Reading a helical binder's interface with an AP2/ERF domain, one substitution at a time

The target is an AP2/ERF domain-containing protein from the Terrabacteria group of bacteria, and the chain used here may be only one domain of it. AP2/ERF domains are best known as DNA-binding modules in plant transcription factors.

The target's sequence: MVKKVYVRNIDDYILVDDQDYERVNAFLWHITYAHQTRRCLAFIEGKKVALPKYITGVNHAYQKEKNLDFTRQNIGIDAHKYRYRQPQKNSSCPYKGVSYHKSTACSKKYRAMISLGDRQVFLGYFETDKEAAHAYNQAVVKYWNGNGYMNDI

The binder is a minibinder of 90 residues, built from helices. Its starting sequence: MDEEVEREELRELLELAIFLISNYEFSEEELRYLRRKIAEARRNEDFEAAAKVLYYLFAIFDERSDDDFPKEVIRMNEVLNSYYNRKKAQ

In silico complex, binder last:
């Protein structure tokens, strides 16, 4: 069940879960567009606090869809932002999860790996960087349901 | 009794707003809006006009820096929060 909290600066309502209503409604929330990003903020104990963080208690909480819906279904935890980090610029290997490895086994010099946060998963050696990049993309689908950076092949 | 508290709250809000426009740099456009809304809030004893002053200041200072927020703006927020929470309870 959801409840509405009035946001005075936009003369509109945000949605929160019933369990969050009382503690959210205790403060004045405002919508800001500063720095080209919409945020819902309040000052709590003299500190600026974002609404997703206030609801979840987690520093990296974010709104999945940028709208007026702040129910927990629409709040994600950005503990997985490493999944979306783009590859470092590299003149020889521009794909995420792909590195070049000199080897006496001449034809398969491109290694693909994916980081699952606490461990690295070896995806194989490949003859081309694009083959290795494809294997990384398949791993993003397999391990994260496609919720991560995908190489542009 | 509530009227005395509300008068003190509005007085503090307006004093803080006037302090801010006197001690921080604002563009001519920003000053025009701020002075007009401060006058409106004073003339009509209007907390909604005072709230609009605060939210305009939020927009200005949010853009300038996440870490450089005047304590006067934070105090205006505390006063308005107290006012509106009291109104919700009535």

Both the structures and the binding effects described here were computed, with a model judging each interface; nothing was measured at the bench.

The site on the target mixes greasy and charged surface. Its strands supply His30, Thr32, Arg39, Leu41, Phe43 and Lys48. Loops around them add Arg8, Asn9, Phe27, Leu28, Ala34, His35, Glu45 and Gly46, and a short helical stretch contributes Asn25 and Ala26.

The binder meets this surface with helix 3, helix 4 and the loop between them. In the starting model, helix 3 placed Tyr55 against the target's Arg8, Asn9 and His30, and Phe58 against His30 and Phe43. Its Asp62 reached His30, Thr32, His35 and Lys48 through hydrogen bonds and a salt bridge. In the loop, Asp66 paired with Arg39 and Lys48, while Phe69 lay on Phe43. On helix 4, Asn81, Asn85 and Lys88 used their side chains to hydrogen-bond the target's backbone at Leu28, Ala26 and Asn25, and Tyr84 covered Arg8 and Leu28.

Trial 1 was p.Ser65Thr, in the loop after helix 3. The model said this substitution left the interface with the target essentially intact, and the best design so far was still the starting one. Ser65 had only grazed the target's Lys48, and Thr65 did the same. The neighboring Asp66 lost its salt bridge with Lys48, yet the prediction hardly moved. Serine and threonine are both small and carry a hydroxyl, which probably explains why the swap mattered so little at the edge of the site.

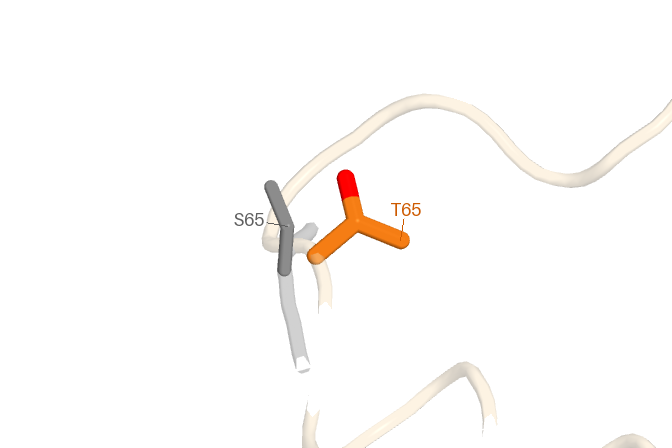
Close-up of p.Ser65Thr, with the old side chain in gray and the new one in orange; no target residue is close enough to be drawn. These views use one predicted model apiece and draw its polar contacts as dashes; only those that persist from model to model count as bonds in the text.

Trial 2 was p.Asp62Leu, on helix 3. With this substitution, the predicted affinity of the binder for the target fell a long way, so the starting design was kept. Asp62 had hydrogen-bonded His30 and Thr32, used its own backbone to reach His35, and formed a salt bridge with Lys48. The model could not place the Leu62 variant reliably on the site. Leucine has neither charge nor polar atoms in its side chain, so it could not have replaced the side-chain bonds, and that loss likely drove the drop.

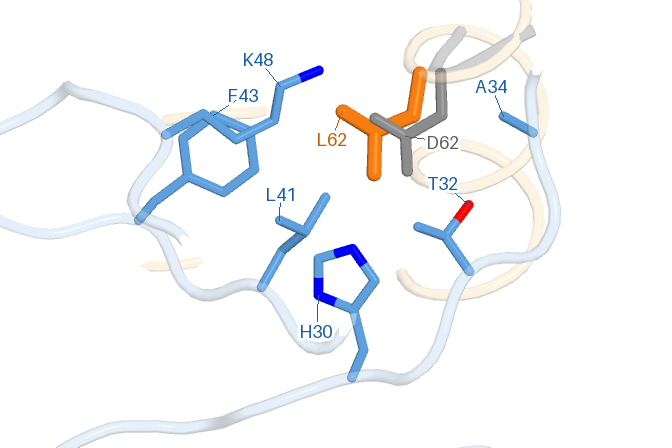
Close-up of p.Asp62Leu, the variant laid onto the earlier design's pose, with the target's His30, Thr32, Ala34, Leu41, Phe43 and Lys48.

Trial 3 was p.Leu80Lys, on helix 4. The variant's predicted grip on the target was far looser than before, and the design without it carried on. Leu80 had made only slight contact with the target's Leu28, and Lys80 came with no dependable pose from which to read new contacts. A likely reason is that a charged side chain is a poor neighbor for a greasy leucine.

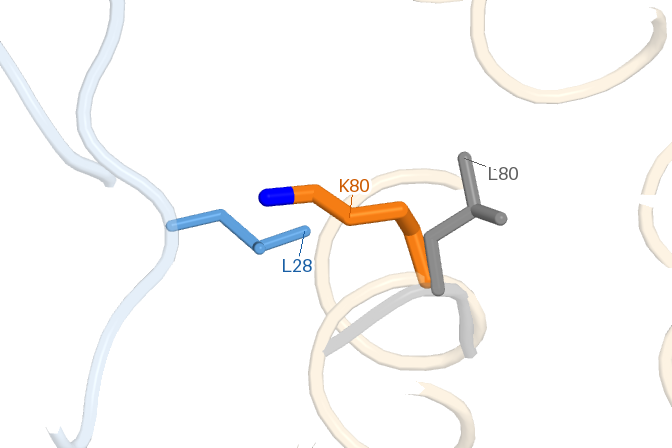
Close-up of p.Leu80Lys, the variant laid onto the earlier design's pose, with the target's Leu28.

Trial 4 was p.Lys88Ala, near the end of helix 4. Placed in the best design so far, it was predicted to shift binding to the target strongly and unfavorably, and it was not kept. The side chain of Lys88 had hydrogen-bonded the backbone of the target's Asn25. Alanine's single methyl group cannot make that bond, which may account for the result, although the variant had no trustworthy pose to confirm it.

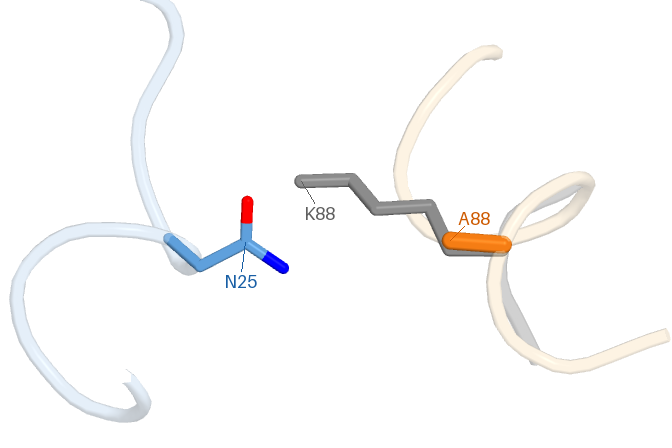
Close-up of p.Lys88Ala, with the target's Asn25.

Trial 5 was p.Asn81Trp, also on helix 4. The model said this substitution greatly weakened the interface with the target, leaving the starting design in place. Asn81 had lain against Leu28 and hydrogen-bonded its backbone through the side chain. No credible placement emerged for Trp81. Tryptophan is much larger than asparagine and lacks its amide, so crowding, the lost hydrogen bond, or both could be behind the decline.

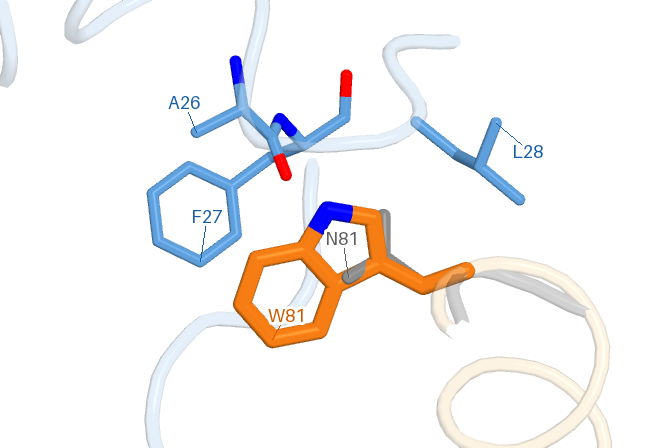
Close-up of p.Asn81Trp, the variant laid onto the earlier design's pose, with the target's Ala26, Phe27 and Leu28.

Trial 6 was p.Asn77Asp, one turn earlier on helix 4. With this substitution, the predicted affinity for the target fell steeply, and the design stayed unchanged. Asn77 had sat at the fringe of the target's Leu28 and Phe43, touching both lightly. Asp77 is almost the same size but carries a negative charge, and a charge beside two greasy residues is the probable problem. The variant's pose was too uncertain to show what became of those contacts.

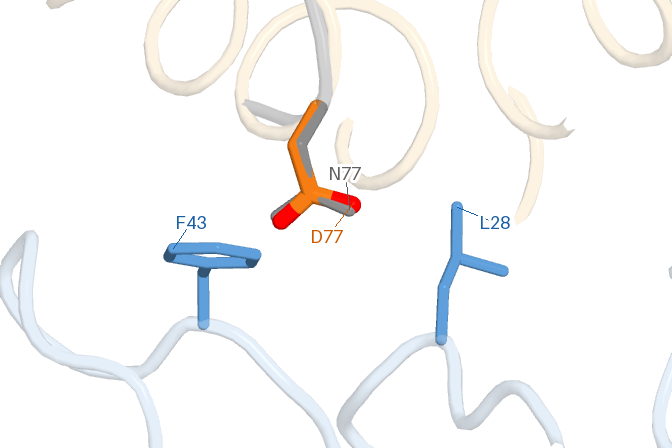
Close-up of p.Asn77Asp, the variant laid onto the earlier design's pose, with the target's Leu28 and Phe43.

Trial 7 was p.Asp66Asn, in the loop between helices 3 and 4. The variant's predicted grip on the target was about as tight as before, so the starting design remained the reference. Asp66 had formed salt bridges with Arg39 and Lys48. Asn66 gave those up, but its side chain hydrogen-bonded His35 and its backbone hydrogen-bonded Lys48. These new polar contacts plausibly made up for the lost charge pairing.

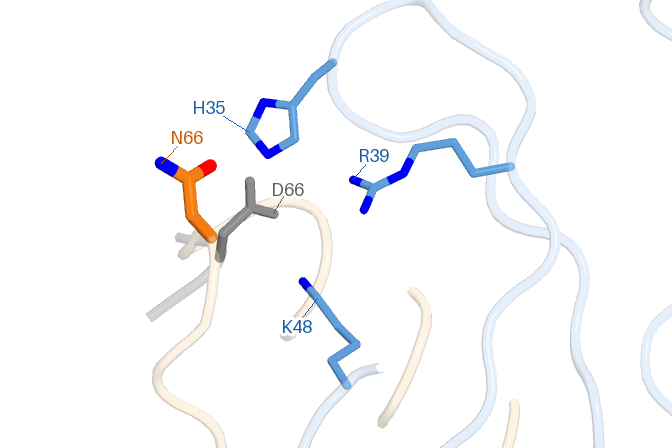
Close-up of p.Asp66Asn, with the target's His35, Arg39 and Lys48.

Trial 8 was p.Leu80Ile, returning to the helix 4 position beside the target's Leu28. Placed in the best design so far, it was predicted to shift binding to the target strongly and unfavorably, and it was left out. Isoleucine is as greasy as leucine and has the same number of atoms, so polarity cannot be the reason. The side chain's different branching might be, but Leu80's contact with Leu28 was slight and Ile80 had no reliable pose, so the contacts do not explain so large a drop.

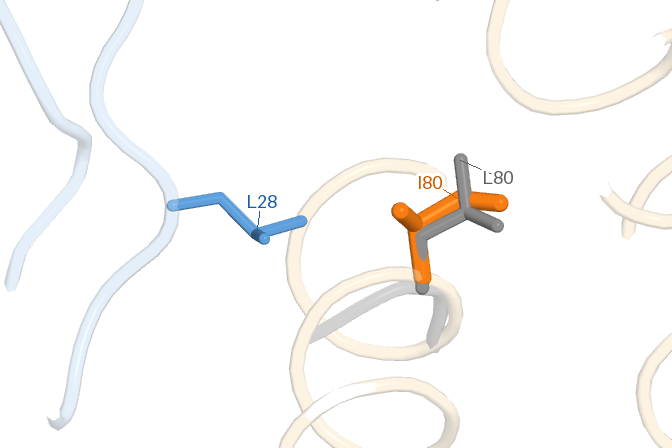
Close-up of p.Leu80Ile, the variant laid onto the earlier design's pose, with the target's Leu28.

Trial 9 was p.Tyr84Met, further along helix 4. The model said this substitution severely weakened the interface with the target, and Tyr84 was retained. Tyr84 had rested on both Arg8 and Leu28. Methionine is greasy but flexible, with no aromatic ring, and the loss of that broad, flat face is a reasonable suspect. Met84 could not be positioned with any confidence.

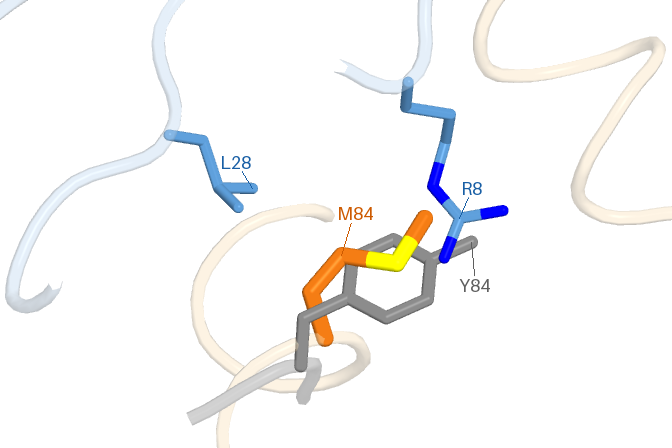
Close-up of p.Tyr84Met, with the target's Arg8 and Leu28.

Trial 10 was p.Leu54His, on helix 3. With this substitution, the predicted affinity for the target rose clearly, and the variant became the best design so far. Leu54 had made no steady contact with the target, whereas His54 hydrogen-bonded His30. Around it, Phe58 also reached Thr32 and Leu41, and Leu80 settled on Leu28. There were losses too: Glu48's salt bridge with Arg8, Tyr55's contact with His30, and Asn81's packing against Leu28. The likeliest gain is that a polar ring gave an idle position a bond to make.

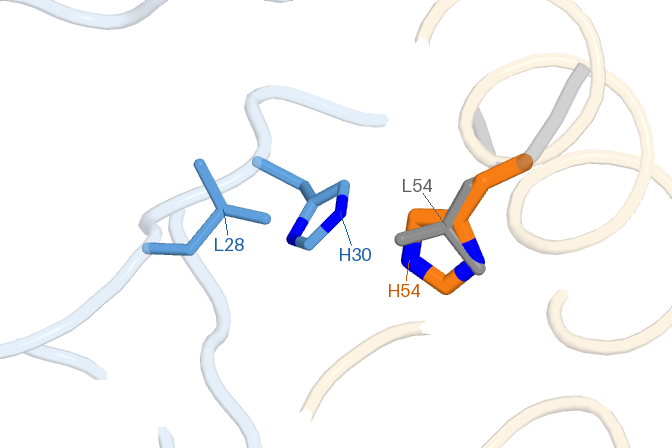
Close-up of p.Leu54His, with the target's Leu28 and His30.

Trial 11 was p.Phe69Val, in the loop leading to helix 4. The variant's predicted grip on the target was looser than before, so the design with His54 stood. Phe69 had covered Phe43 and Lys48; Val69 still met Phe43 but no longer Lys48. Phe58 took up contact with Lys48, Tyr55 returned to His30, and Glu48 regained its salt bridge with Arg8, yet none of this rescued the prediction. Valine is smaller and not aromatic, so it probably covered the target's surface less well.

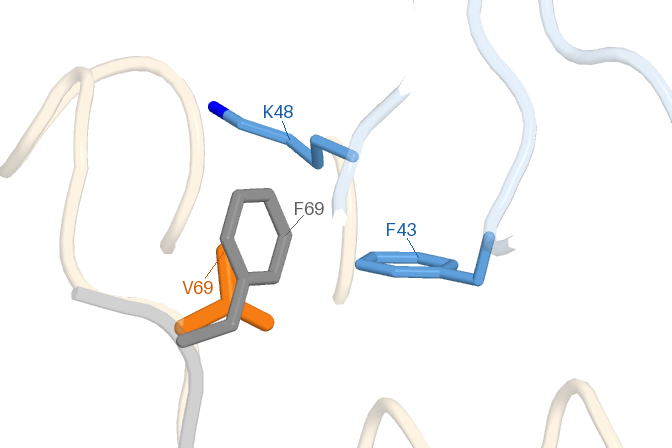
Close-up of p.Phe69Val, with the target's Phe43 and Lys48.

Trial 12 was p.Tyr55Leu, on helix 3. Placed in the best design so far, it was predicted to shift binding to the target unfavorably, and Tyr55 was kept. Leu55 held on to Arg8 and Asn9 and added His30, while Glu48 again paired with Arg8. Elsewhere, hydrogen bonds vanished: His54 to His30, Glu63 to the backbone of His35, and Asn81 to the backbone of Ala26. Losing the aromatic ring may have cost more than the extra contact repaid.

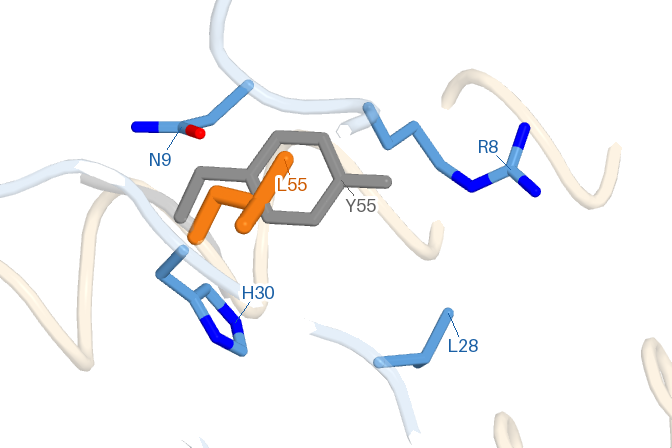
Close-up of p.Tyr55Leu, with the target's Arg8, Asn9, Leu28 and His30.

Trial 13 was p.Tyr55Phe, at the same position. The model said this substitution strengthened the interface with the target, and it was carried forward alongside His54. Tyr55 had touched Arg8 and Asn9; Phe55 touched those and also Leu28 and His30, and Glu48 formed its salt bridge with Arg8. Phenylalanine keeps the ring but drops the polar hydroxyl, which probably suits a patch that includes Leu28.

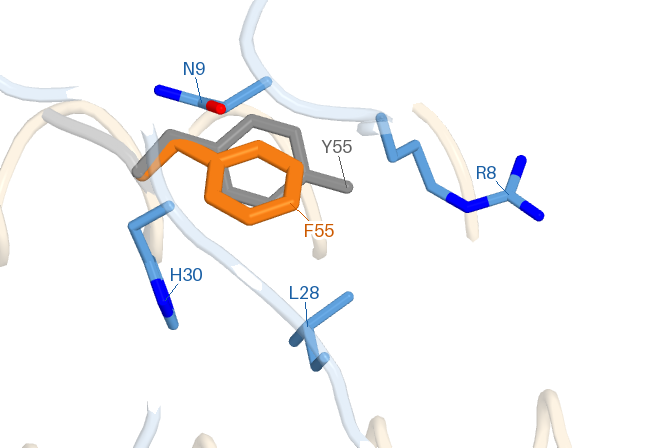
Close-up of p.Tyr55Phe, with the target's Arg8, Asn9, Leu28 and His30.

Trial 14 was p.Asn77Ser, on helix 4. With this substitution, the predicted affinity for the target rose, and Ser77 joined the best design so far. Both Asn77 and Ser77 rested on Phe43, so the direct contact barely changed. Nearby, Ile74 reached Gly46, Glu78's side chain hydrogen-bonded Gly46's backbone, and Asn81 lay on Leu28 again, while Asp62 lost its salt bridge with Lys48. A smaller, uncharged side chain may have let helix 4 sit better.

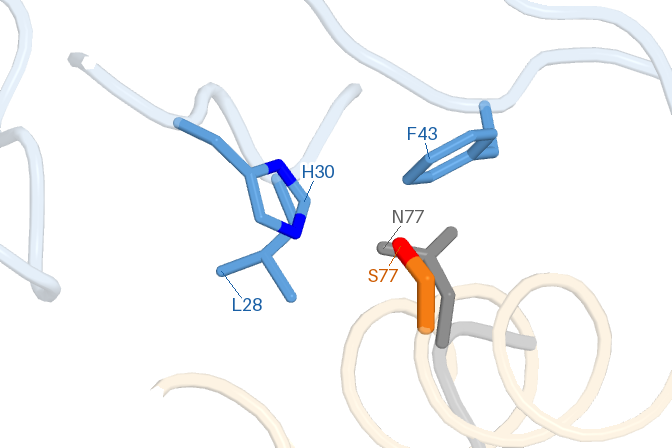
Close-up of p.Asn77Ser, with the target's Leu28, His30 and Phe43.

Trial 15 was p.His54Gln, on helix 3. The variant's predicted grip on the target was looser than before, and His54 stayed. Gln54 kept the hydrogen bond to His30 and even lay against it. Asp62 regained Lys48, Glu63 bonded the backbone of His35, and Tyr84 touched Leu28; only Glu78's bond to Gly46 was lost. The contacts therefore do not explain the decline, though glutamine's lack of an aromatic ring could play a part.

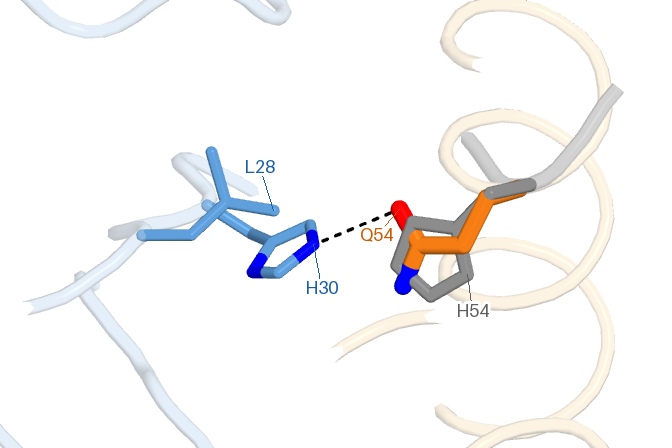
Close-up of p.His54Gln, with the target's Leu28 and His30.

Trial 16 was p.Phe58Tyr, also on helix 3. Placed in the best design so far, it was predicted to shift binding to the target strongly and unfavorably, so Phe58 remained. Phe58 had covered His30, Thr32, Leu41 and Phe43; Tyr58 kept all but Leu41. Asp62 gained Ala34 and Lys48, but Ile74 and Glu78 let go of Gly46, and Ser77 lost Phe43. The added hydroxyl, a polar group in a largely greasy pocket, is the likely culprit.

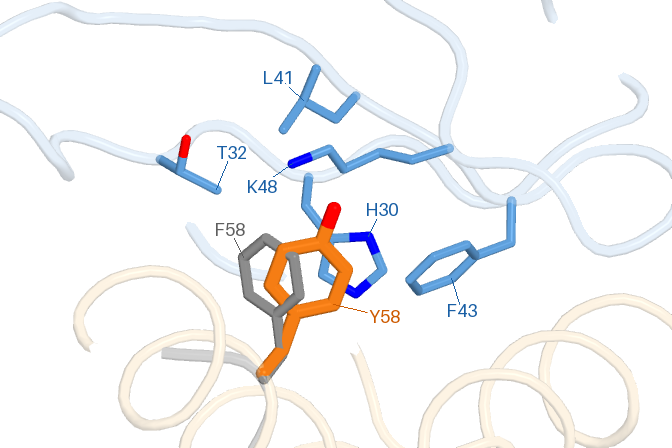
Close-up of p.Phe58Tyr, with the target's His30, Thr32, Leu41, Phe43 and Lys48.

Trial 17 was p.Lys88Arg, near the end of helix 4. The model said this substitution left the interface with the target about where it was, and Lys88 was kept. Lysine and arginine alike hydrogen-bonded the backbone of Asn25 through their side chains. Both are long and positively charged, which fits the near-identical predictions.

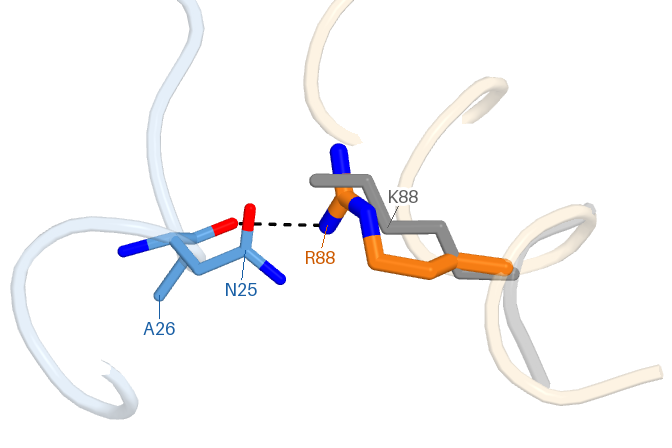
Close-up of p.Lys88Arg, with the target's Asn25 and Ala26.

The overall best was therefore the design from trial 14, carrying p.Leu54His, p.Tyr55Phe and p.Asn77Ser. It was predicted to bind far better than the starting design, with a confidently modelled interface. Its sequence: MDEEVEREELRELLELAIFLISNYEFSEEELRYLRRKIAEARRNEDFEAAAKVHFYLFAIFDERSDDDFPKEVIRMSEVLNSYYNRKKAQ

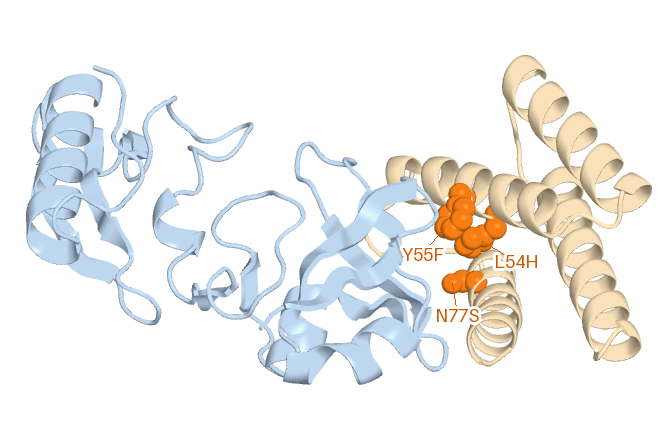
The whole final complex, with the target in pale blue, the binder in pale orange, and the side chains that differ from the start shown as orange spheres.

What does this target want from a binder? On helix 3, the predictions favor flat, greasy aromatics over the strand surface. Phenylalanine did best at position 58, over His30, Thr32, Leu41 and Phe43, and at position 55, over Arg8, Asn9, Leu28 and His30. Tyrosine's hydroxyl was a severe handicap at 58 and a milder one at 55, where leucine was worse still. Position 54 favored histidine, which bonds His30, over both leucine and glutamine. Position 62 favored aspartate, facing Thr32, His35 and the positively charged Arg39; leucine there was heavily penalized.

In the loop, phenylalanine at position 69 was preferred to valine over Phe43 and Lys48. Position 66 accepted aspartate or asparagine, and position 65 accepted serine or threonine.

Helix 4 was less forgiving. The predictions favor leucine at 80, asparagine at 81 and tyrosine at 84, as every replacement tried there was costly. At 88, a long, positively charged side chain that can reach the backbone of Asn25 was favored, and alanine was not. Position 77 favored small, uncharged serine, while aspartate was strongly disfavored in the starting design. Glu48, Ile74, Glu78 and Asn85 also touch the target in the final model, but none was varied, so their importance remains open.

The things to avoid, as far as these predictions go, are charge beside Leu28 and Phe43, polar groups pressed into the patch around Leu41, and the loss of side chains that bond the target's exposed backbone.